The target is a tautomerase from Actinomycetes.

Target sequence: MPFVRITLSSDRPEPMRAAVAEGVRSALVSAIGVPPDDRFLIVDAQPATAFHVDRHFLDGDRRDPVVVEITLTHGRTRDMKLALYQTIVANLSEVGVRPDDVLIMLHETGREDWSLGGGKTQLLDEDLIRKHGWSPPEA

Starting minibinder sequence: MSPEELAQYRRDAVQMLEDARAFLEEEKAEGHTPAQIRKAGHLYFDWFLFTRGVDDPELDAANEALLDEFD

The predicted pose of the binder on its target:
């Protein structure tokens, strides 16, 4: 049940921004087993002038950044995370987003760190965990 | 869906197809390959359906017919 924020330039056409969002969403499904019906994603289109990203950091070339912030509960392996980053970049590259423009940050949390409405902690509710097939808490 | 929500969805679907055509024509004019254009279109259509939580076989057929124009 990840929460995703994608920040990118409003100069990119809306259909391209939508294609980027779908590329990220489908990567979560294929690479780390997110349920296909999960809908917790914000597409944040900002003026190009709002982006202050070091263009050449680590010998890259960031011309039109796409920043992908993903918050999820812990429990995925390093290999699953690597596969996720690579799948996101591949999906976005297929529609013309340069690999160097894709910046990904992963924020891992405990289940107690989520309130998904009503001030409740749904990710700690055993009946909801079973109903929705979420990964069991780590032992 | 309420009748009002269904009417809005139908208008949104028509608008989405018009926007998709304009977008895909722009991608072609910018020199993207047919494969890139088809992928971008599929992602855009999939996002439209996903965000609305609907299964629409008639729209799927219209979407595919539009993409075939760019082969």
């Amino acid at each position: 049940m990840p929460f995703v924020r994608i920040t990118l330039s409003s100069d990119r056409p809306e259909p391209m921004r939508a294609a980027v969002a779908e590329g990220v969403r489908s990567a979560l499904v294929s690479a780390i087993g997110v349920p296909p019906d999960d809908r917790f994603l914000i597409v944040d289109a900002q003026p190009a002038t709002a982006f202050h990203v070091d263009r050449h950091f680590l010998d890259g070339d960031r011309r039109d950044p796409v920043v992908v912030e993903i918050t999820l509960t812990h429990g995925r392996t390093r290999d699953m995370k690597l596969a996720l980053y690579q799948t996101i970049v591949a999906n976005l590259s297929e529609v013309g987003v340069r690999p160097d423009d894709v910046l990904i940050m992963l924020h891992e949390t405990g289940r107690e760190d989520w309130s998904l409405g009503g001030g409740k902690t749904q990710l700690l509710d055993e009946d909801l965990i079973r109903k929705h097939g979420w990964s069991p808490p780590e032992a | 869906m309420s009748p009002e929500e269904l009417a809005q969805y139908r208008r949104d679907a028509v608008q989405m197809l018009e926007d998709a055509r304009a977008f895909l024509e722009e991608e072609k004019a910018e020199g993207h390959t047919p494969a890139q254009i088809r992928k971008a279109g599929h992602l855009y259509f999939d996002w439209f359906l996903f965000t609305r939580g609907v299964d629409d076989p008639e729209l799927d057929a219209a979407n595919e017919a539009l993409l075939d124009e760019f082969d």

Every structure and binding outcome described here is a computational prediction, not a measurement.

## Mutant 1: K39H

In mutant K39H, predicted target binding is greatly diminished. K39, on the binder's second helix, forms a salt bridge with target E94 and rests against target V95. With histidine, the binder cannot be placed reliably. Histidine is shorter and mostly uncharged at neutral pH, so losing the salt bridge is a likely cause. The starting design remains the running best.

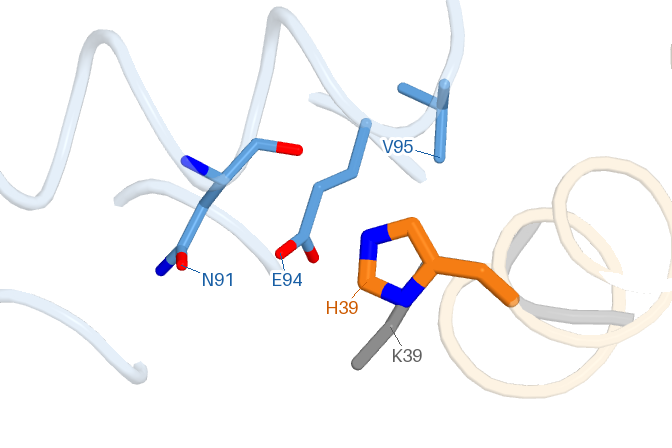
K39H laid onto the earlier design's pose near target N91, E94 and V95, with the old side chain gray, the new one orange and target residues blue. The close-ups each come from a single predicted structure, whose polar contacts are dashed; the discussion ignores those that don't recur across predictions.

## Mutant 2: Y44F

The Y44F variant's predicted binding falls far below the running best. Binder Y44, on helix 2, lies against target P15 and A18, and the mutant has no dependable binding mode. Phenylalanine keeps the ring and lacks only the hydroxyl, which suggests that this group makes an important polar interaction.

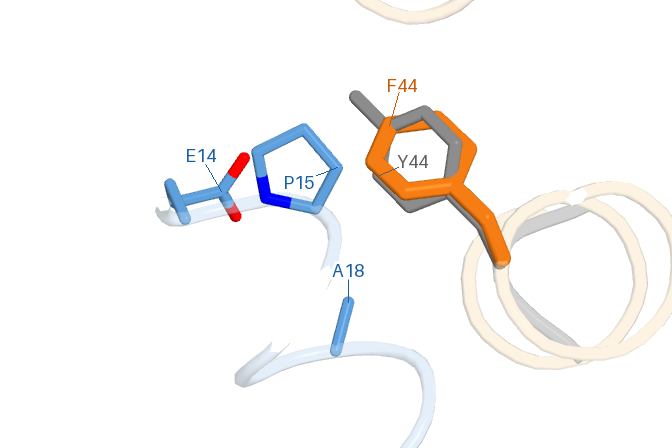
Y44F with target E14, P15 and A18.

## Mutant 3: F23Y and K39L

F23Y with K39L is predicted to be very unfavorable for binding. F23 reaches from the binder's first helix to target P15 and M16. Tyrosine brings a hydroxyl to that nonpolar patch, while leucine at binder position 39 cannot form the salt bridge with target E94. Either could explain why no convincing complex emerges.

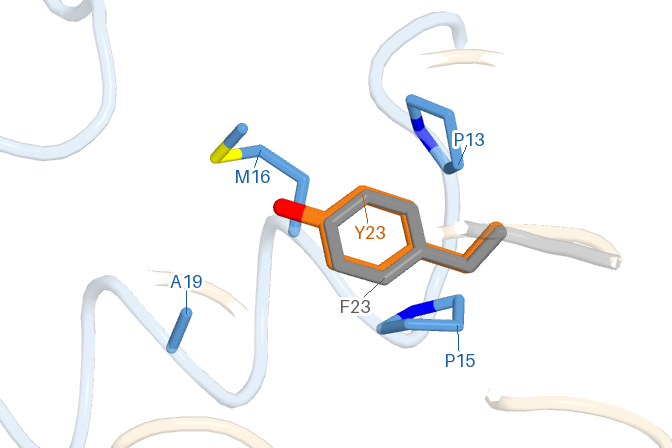
F23Y laid onto the earlier pose, with target P13, P15, M16 and A19.

## Mutant 4: G53D

With G53D, the modelled complex seems about as tightly bound. This binder loop position only grazes target R39, whether it holds glycine or aspartate, so the opposite charges yield no salt bridge. The backbone hydrogen bond between binder T51 and target R39 disappears at no evident cost. G53D is not carried forward.

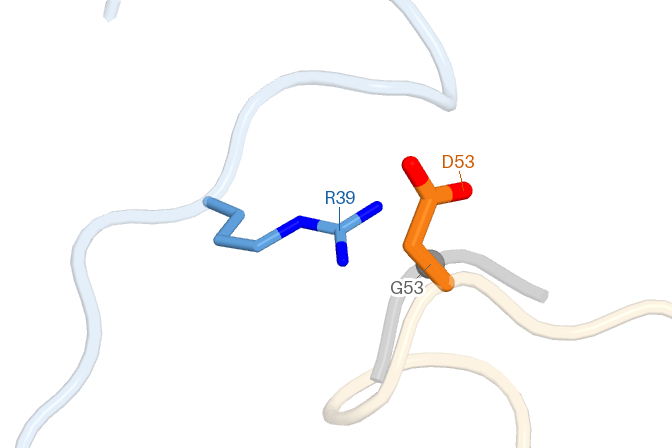
G53D with target R39.

## Mutant 5: A40Y and W47E

In the A40Y and W47E double mutant, computed binding is sharply diminished. Binder A40 touches target V95, and binder W47 covers target A18, A21, E22 and L41. The mutant finds no reliable position. Tyrosine may crowd the alanine's site, while glutamate removes a broad nonpolar surface and brings negative charge toward target E22. Their effects cannot be separated here.

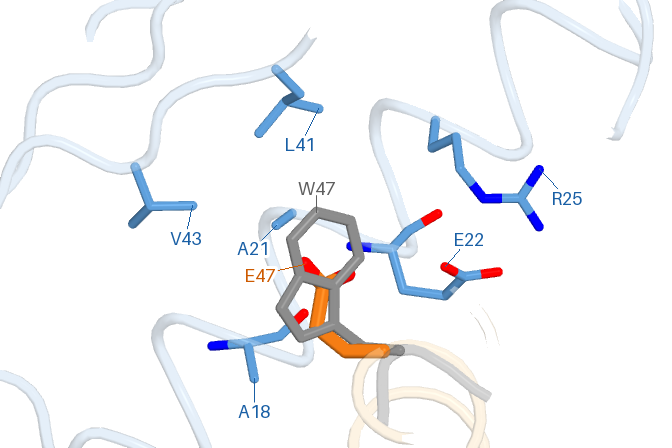
W47E laid onto the earlier pose, with target A18, A21, E22, R25, L41 and V43.

## Mutant 6: L43H

The L43H variant underperforms the running best in predicted binding by a wide margin. L43, on binder helix 2, sits against a target helix at A19, E22 and G23. Alanine and glycine leave a shallow surface that leucine can cover closely. A flat, polar histidine probably fits it poorly, though the mutant's placement is too uncertain to check.

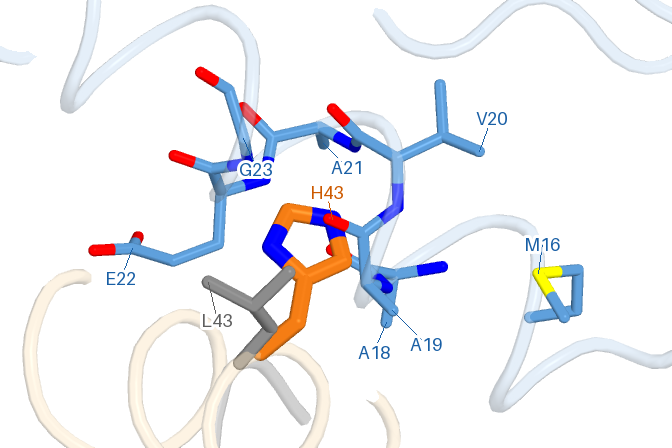
L43H laid onto the earlier pose, with target residues including A19, E22 and G23.

## Mutant 7: F23V and W47M

Combining F23V and W47M is strongly unfavorable for predicted binding. The binder gives up the rings that meet target P15 and M16 and the patch around target A18, and no trustworthy complex results. Both replacements are hydrophobic, so size or shape probably matters at one or both sites.

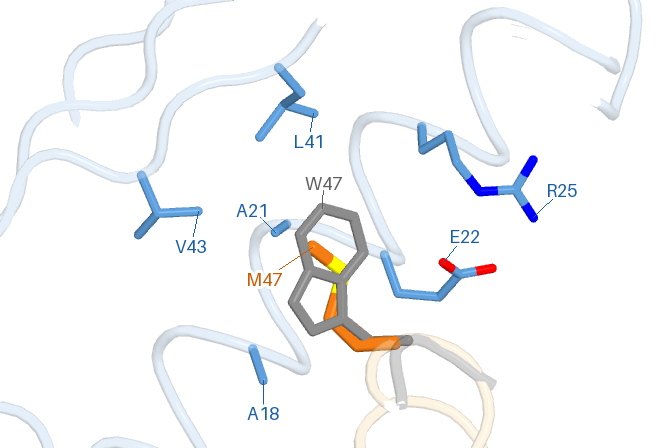
W47M laid onto the earlier pose, with target A18, A21, E22, R25, L41 and V43.

## Mutant 8: T51Y

With T51Y, the predicted complex seems far more loosely bound. Binder T51, late in helix 2, makes a backbone hydrogen bond to target R39, and the mutant has no well-defined placement. G53D loses that bond harmlessly, so the contact does not explain this result. Tyrosine may simply be too bulky here.

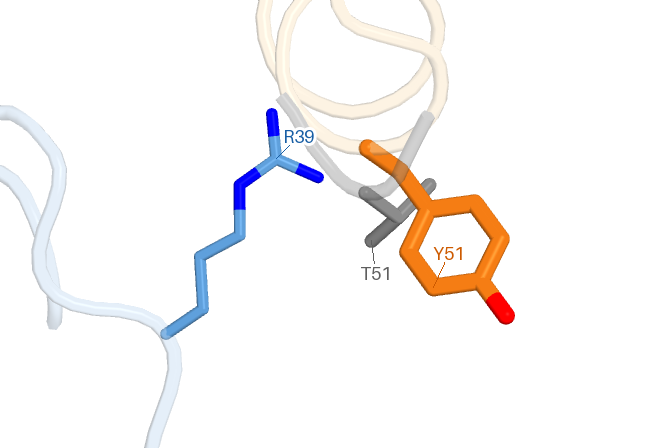
T51Y with target R39.

## Mutant 9: F50Y

Mutant F50Y shows greatly diminished binding in the prediction. Binder F50 nestles against target R25, D38 and R39, with a backbone hydrogen bond to that last residue. Such charged neighbors might seem to welcome a hydroxyl, yet adding one leaves no credible binding mode. Perhaps the ring fits too snugly for the hydroxyl to find room or a partner.

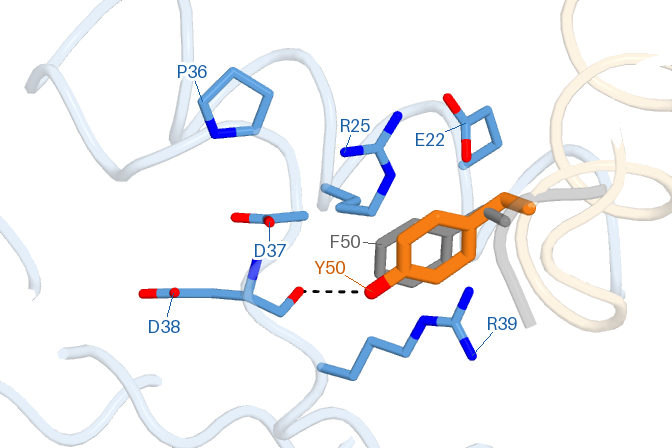
F50Y with target E22, R25, P36, D37, D38 and R39.

## Mutant 10: L43V

The L43V variant's computed binding trails far behind the running best. Binder L43 reaches target A19, E22 and G23, whereas the valine version cannot be positioned with any certainty. Valine is also nonpolar, but it is shorter, branches next to the backbone and is less comfortable in a helix. Any of these could spoil the fit.

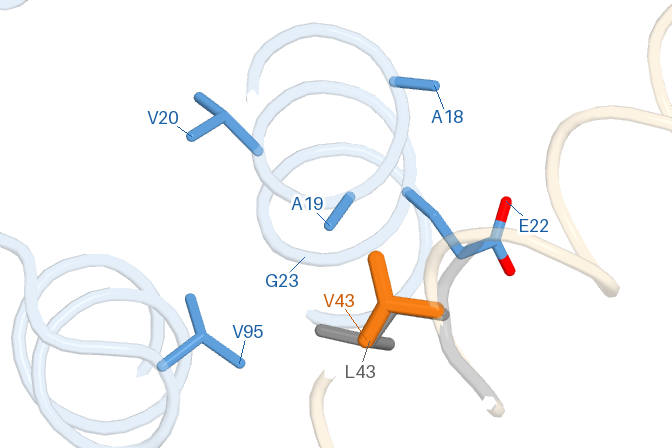
L43V laid onto the earlier pose, with target A18, A19, V20, E22, G23 and V95.

## Mutant 11: F23W

F23W is predicted to be favorable for binding. Tryptophan keeps the phenylalanine's contacts with target P15 and M16 and extends to target P13, A19 and V95. The larger ring system probably helps by burying more of this nonpolar patch, bridging separate stretches of the target chain.

Elsewhere, binder K39 loses contact with target V95 and binder L43 with target G23, but the trade appears worthwhile. F23W is carried forward as the running best.

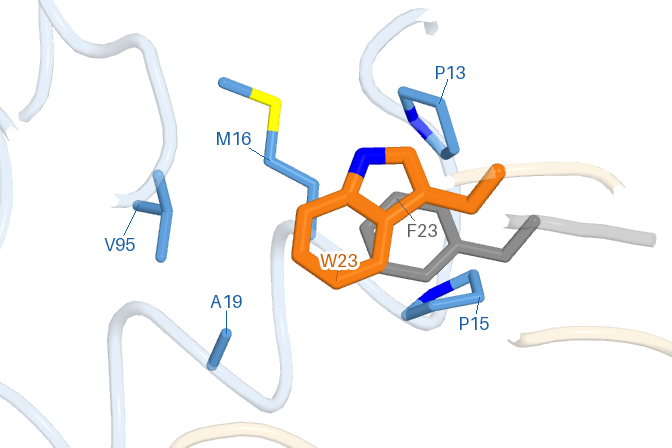
F23W with target P13, P15, M16, A19 and V95.

## Mutant 12: W47F

With W47F, the computed complex seems just about as tightly bound. In the running best, binder W47 contacts target A18, A21, E22, R25 and L41. Phenylalanine keeps target A18, A21 and E22, suggesting that an aromatic ring over this part of the helix does most of the work. The running best retains W47.

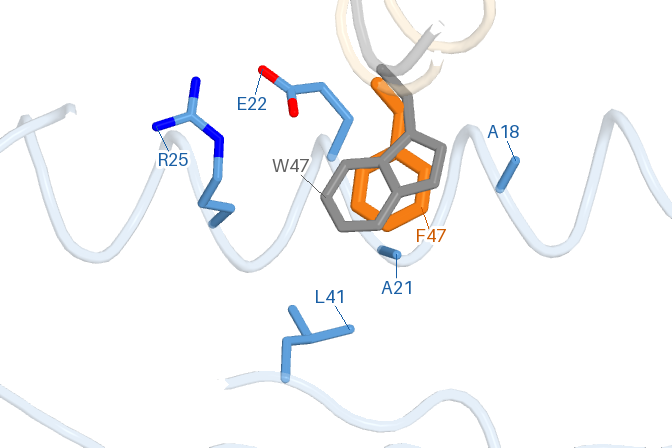
W47F with target A18, A21, E22, R25 and L41.

## Mutant 13: H32R and D46N

In the mutant with H32R and D46N, predicted binding is enhanced. Binder loop residue H32 only brushes target G96, while the longer arginine settles against it. On helix 2, binder D46 holds a negative charge close to target E22. Asparagine is nearly the same size and keeps that contact without the charge.

Relief of repulsion and a better loop contact are both plausible contributors, and neither is tested alone. Both substitutions join F23W in the running best.

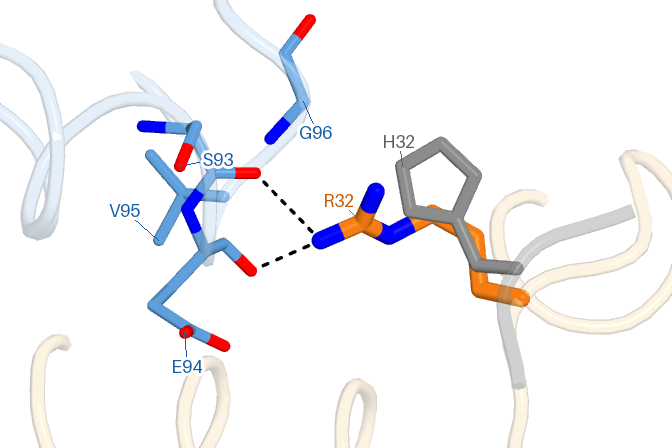
H32R with target S93, E94, V95 and G96.

## Mutant 14: G53Q

The G53Q variant's predicted binding underperforms the running best. Glutamine makes fuller contact with target R39 than glycine does, while binder L43 gains target V95 and binder W47 gains target R25. These added contacts do not explain the decline, and the substitution is dropped.

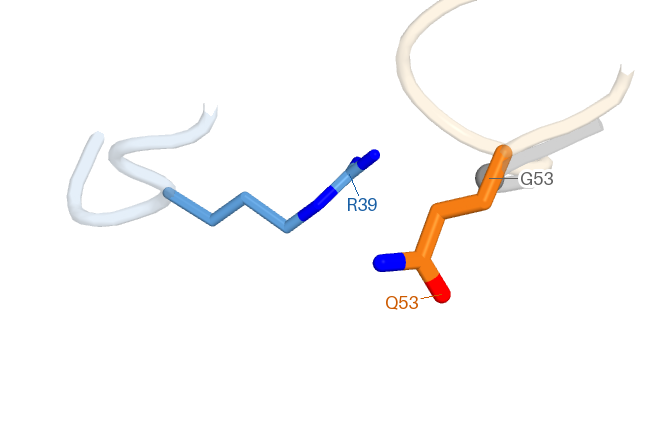
G53Q with target R39.

## Mutant 15: R11K

R11K is expected to be roughly neutral for binding. Neither side chain at this position on binder helix 1 makes lasting contact with the target, and the positive charge is conserved. Binder W23 loses target A19 and binder A40 loses target V95, with little apparent effect. The running best keeps R11.

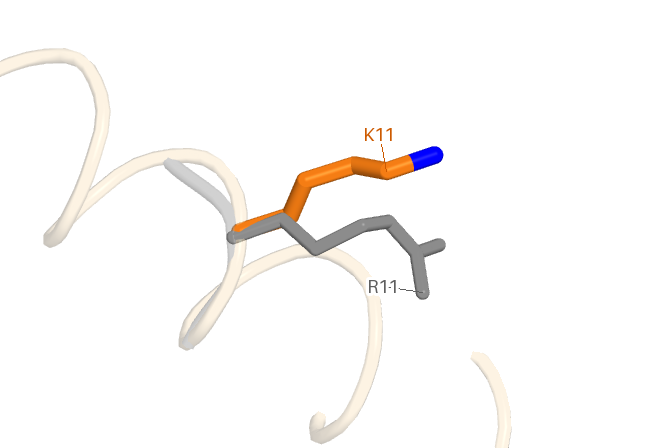
R11K, with no target residue close enough to be drawn.

## Mutant 16: A40R and F50R

With A40R and F50R, the modelled complex seems much more loosely bound. In the running best, binder A40 meets target V95, and binder F50 lies among target R25, D37, D38 and R39. The mutant has no reliable arrangement. Arginine at position 50 could in principle pair with the target's aspartates, but it also faces the target's arginines and sacrifices the ring. At position 40 it puts a long, charged chain by a nonpolar contact. Either substitution may be responsible.

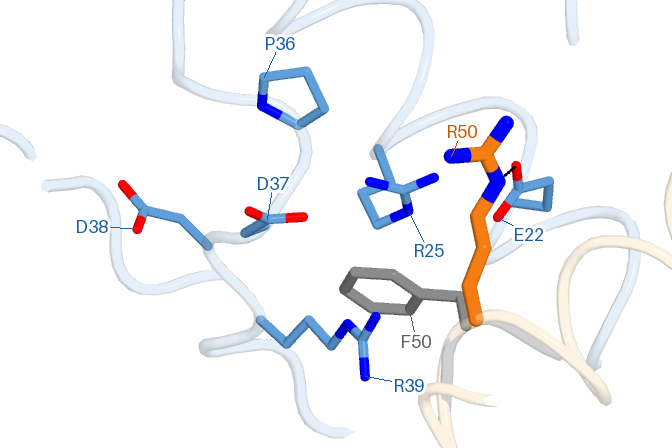
F50R with target E22, R25, P36, D37, D38 and R39.

## Mutant 17: L43V

In mutant L43V, now made alongside F23W, H32R and D46N, predicted binding is again greatly diminished. This time the contacts can be read. Valine keeps the leucine's partners, target A19 and E22, and adds target V95. Binder W47 also gains target R25, and binder T51 regains its backbone hydrogen bond to target R39.

None of that accounts for the drop. The same result in two backgrounds suggests that leucine's shape or helix preference matters, and L43 stays.

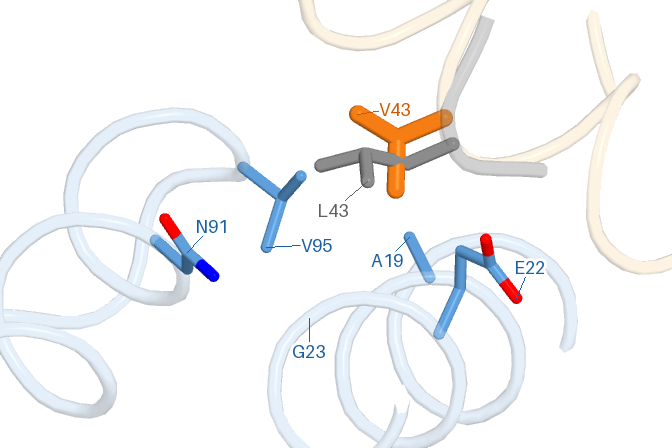
L43V with target A19, E22, G23, N91 and V95.

## Mutant 18: W47F and A62K

The variant with W47F and A62K roughly parallels the running best in predicted binding. Phenylalanine again holds target A18, A21 and E22 and lets go of target L41. Position 62, on binder helix 3, has no persistent target contact with either side chain. Binder T51 gains the backbone hydrogen bond to target R39, while binder W23 loses target A19. The result agrees with W47F alone, and neither substitution is kept.

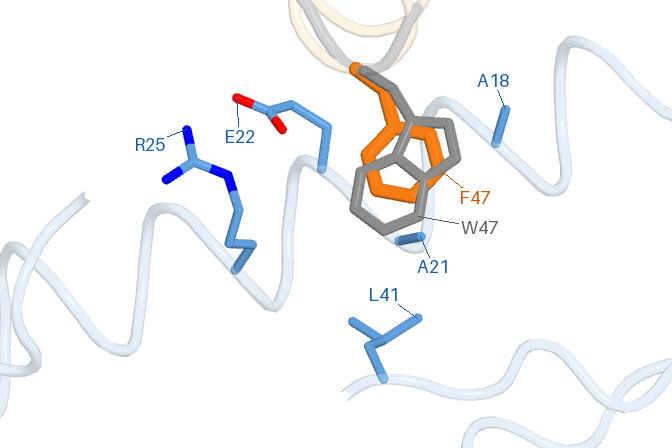
W47F with target A18, A21, E22, R25 and L41.

## Mutant 19: W23V and W47R

W23V together with W47R is highly unfavorable for predicted binding. Valine is probably too small to span the tryptophan's patch of target P13, P15, M16, A19 and V95. Arginine might pair with target E22, but it also brings charge to nonpolar target A18, A21 and L41. No dependable complex emerges, and the loss cannot be assigned to either substitution alone.

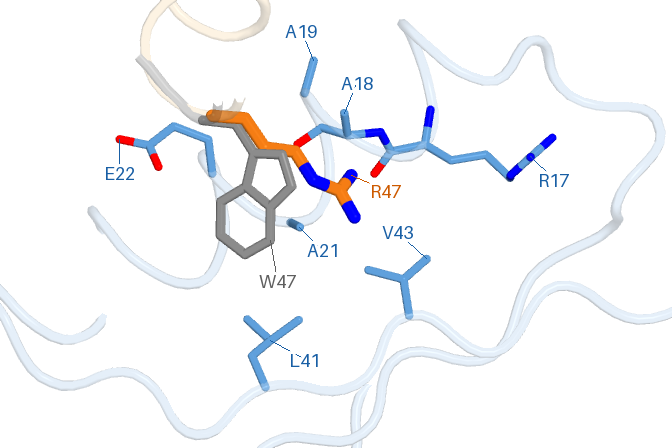
W47R laid onto the earlier pose, with target residues including A18, A21, E22 and L41.

## The final design and what the target wants

The best design overall is mutant 13, which carries F23W, H32R and D46N. It is predicted to bind far better than the starting design, and its interface is modelled with confidence.

Final sequence: MSPEELAQYRRDAVQMLEDARAWLEEEKAEGRTPAQIRKAGHLYFNWFLFTRGVDDPELDAANEALLDEFD

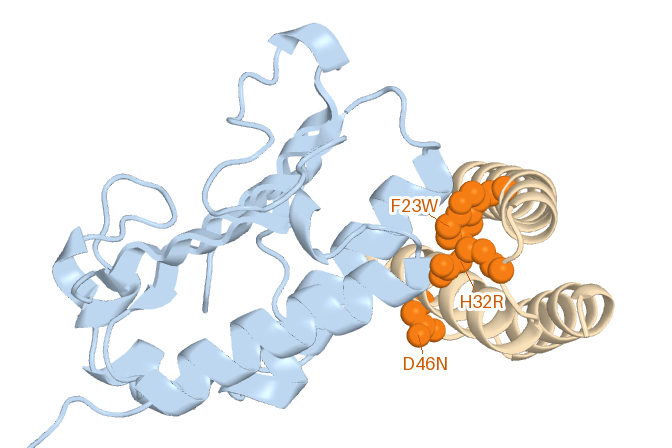
The whole final complex, with the target pale blue, the binder pale orange and the side chains that differ from the start as orange spheres.

The predictions favor a binder whose second helix lays leucine and aromatic side chains along the target helix spanning P15 to R25 and the neighboring D37 to R39 loop. Binder position 43 prefers leucine against target A19 and E22. Position 44 prefers tyrosine, which hydrogen bonds to target E14 in the final model, a plausible reason why phenylalanine cannot replace it. Position 47 accepts tryptophan or phenylalanine over target A18 and A21, and position 50 prefers phenylalanine. From helix 1, tryptophan at position 23 covers the nonpolar patch around target P15, M16 and V95.

Around this core, the predictions favor keeping binder K39 for its salt bridge with target E94. They also favor binder R32 and N46 as a pair, one reaching target G96 and the other offering a neutral side chain to target E22.

The single substitutions to avoid, on these predictions, are K39H, L43H, L43V, Y44F, F50Y, T51Y and, less severely, G53Q. Bulky residues at binder position 40, valine or tyrosine at 23 and nonaromatic residues at 47 also look risky, although they appear only in double mutants.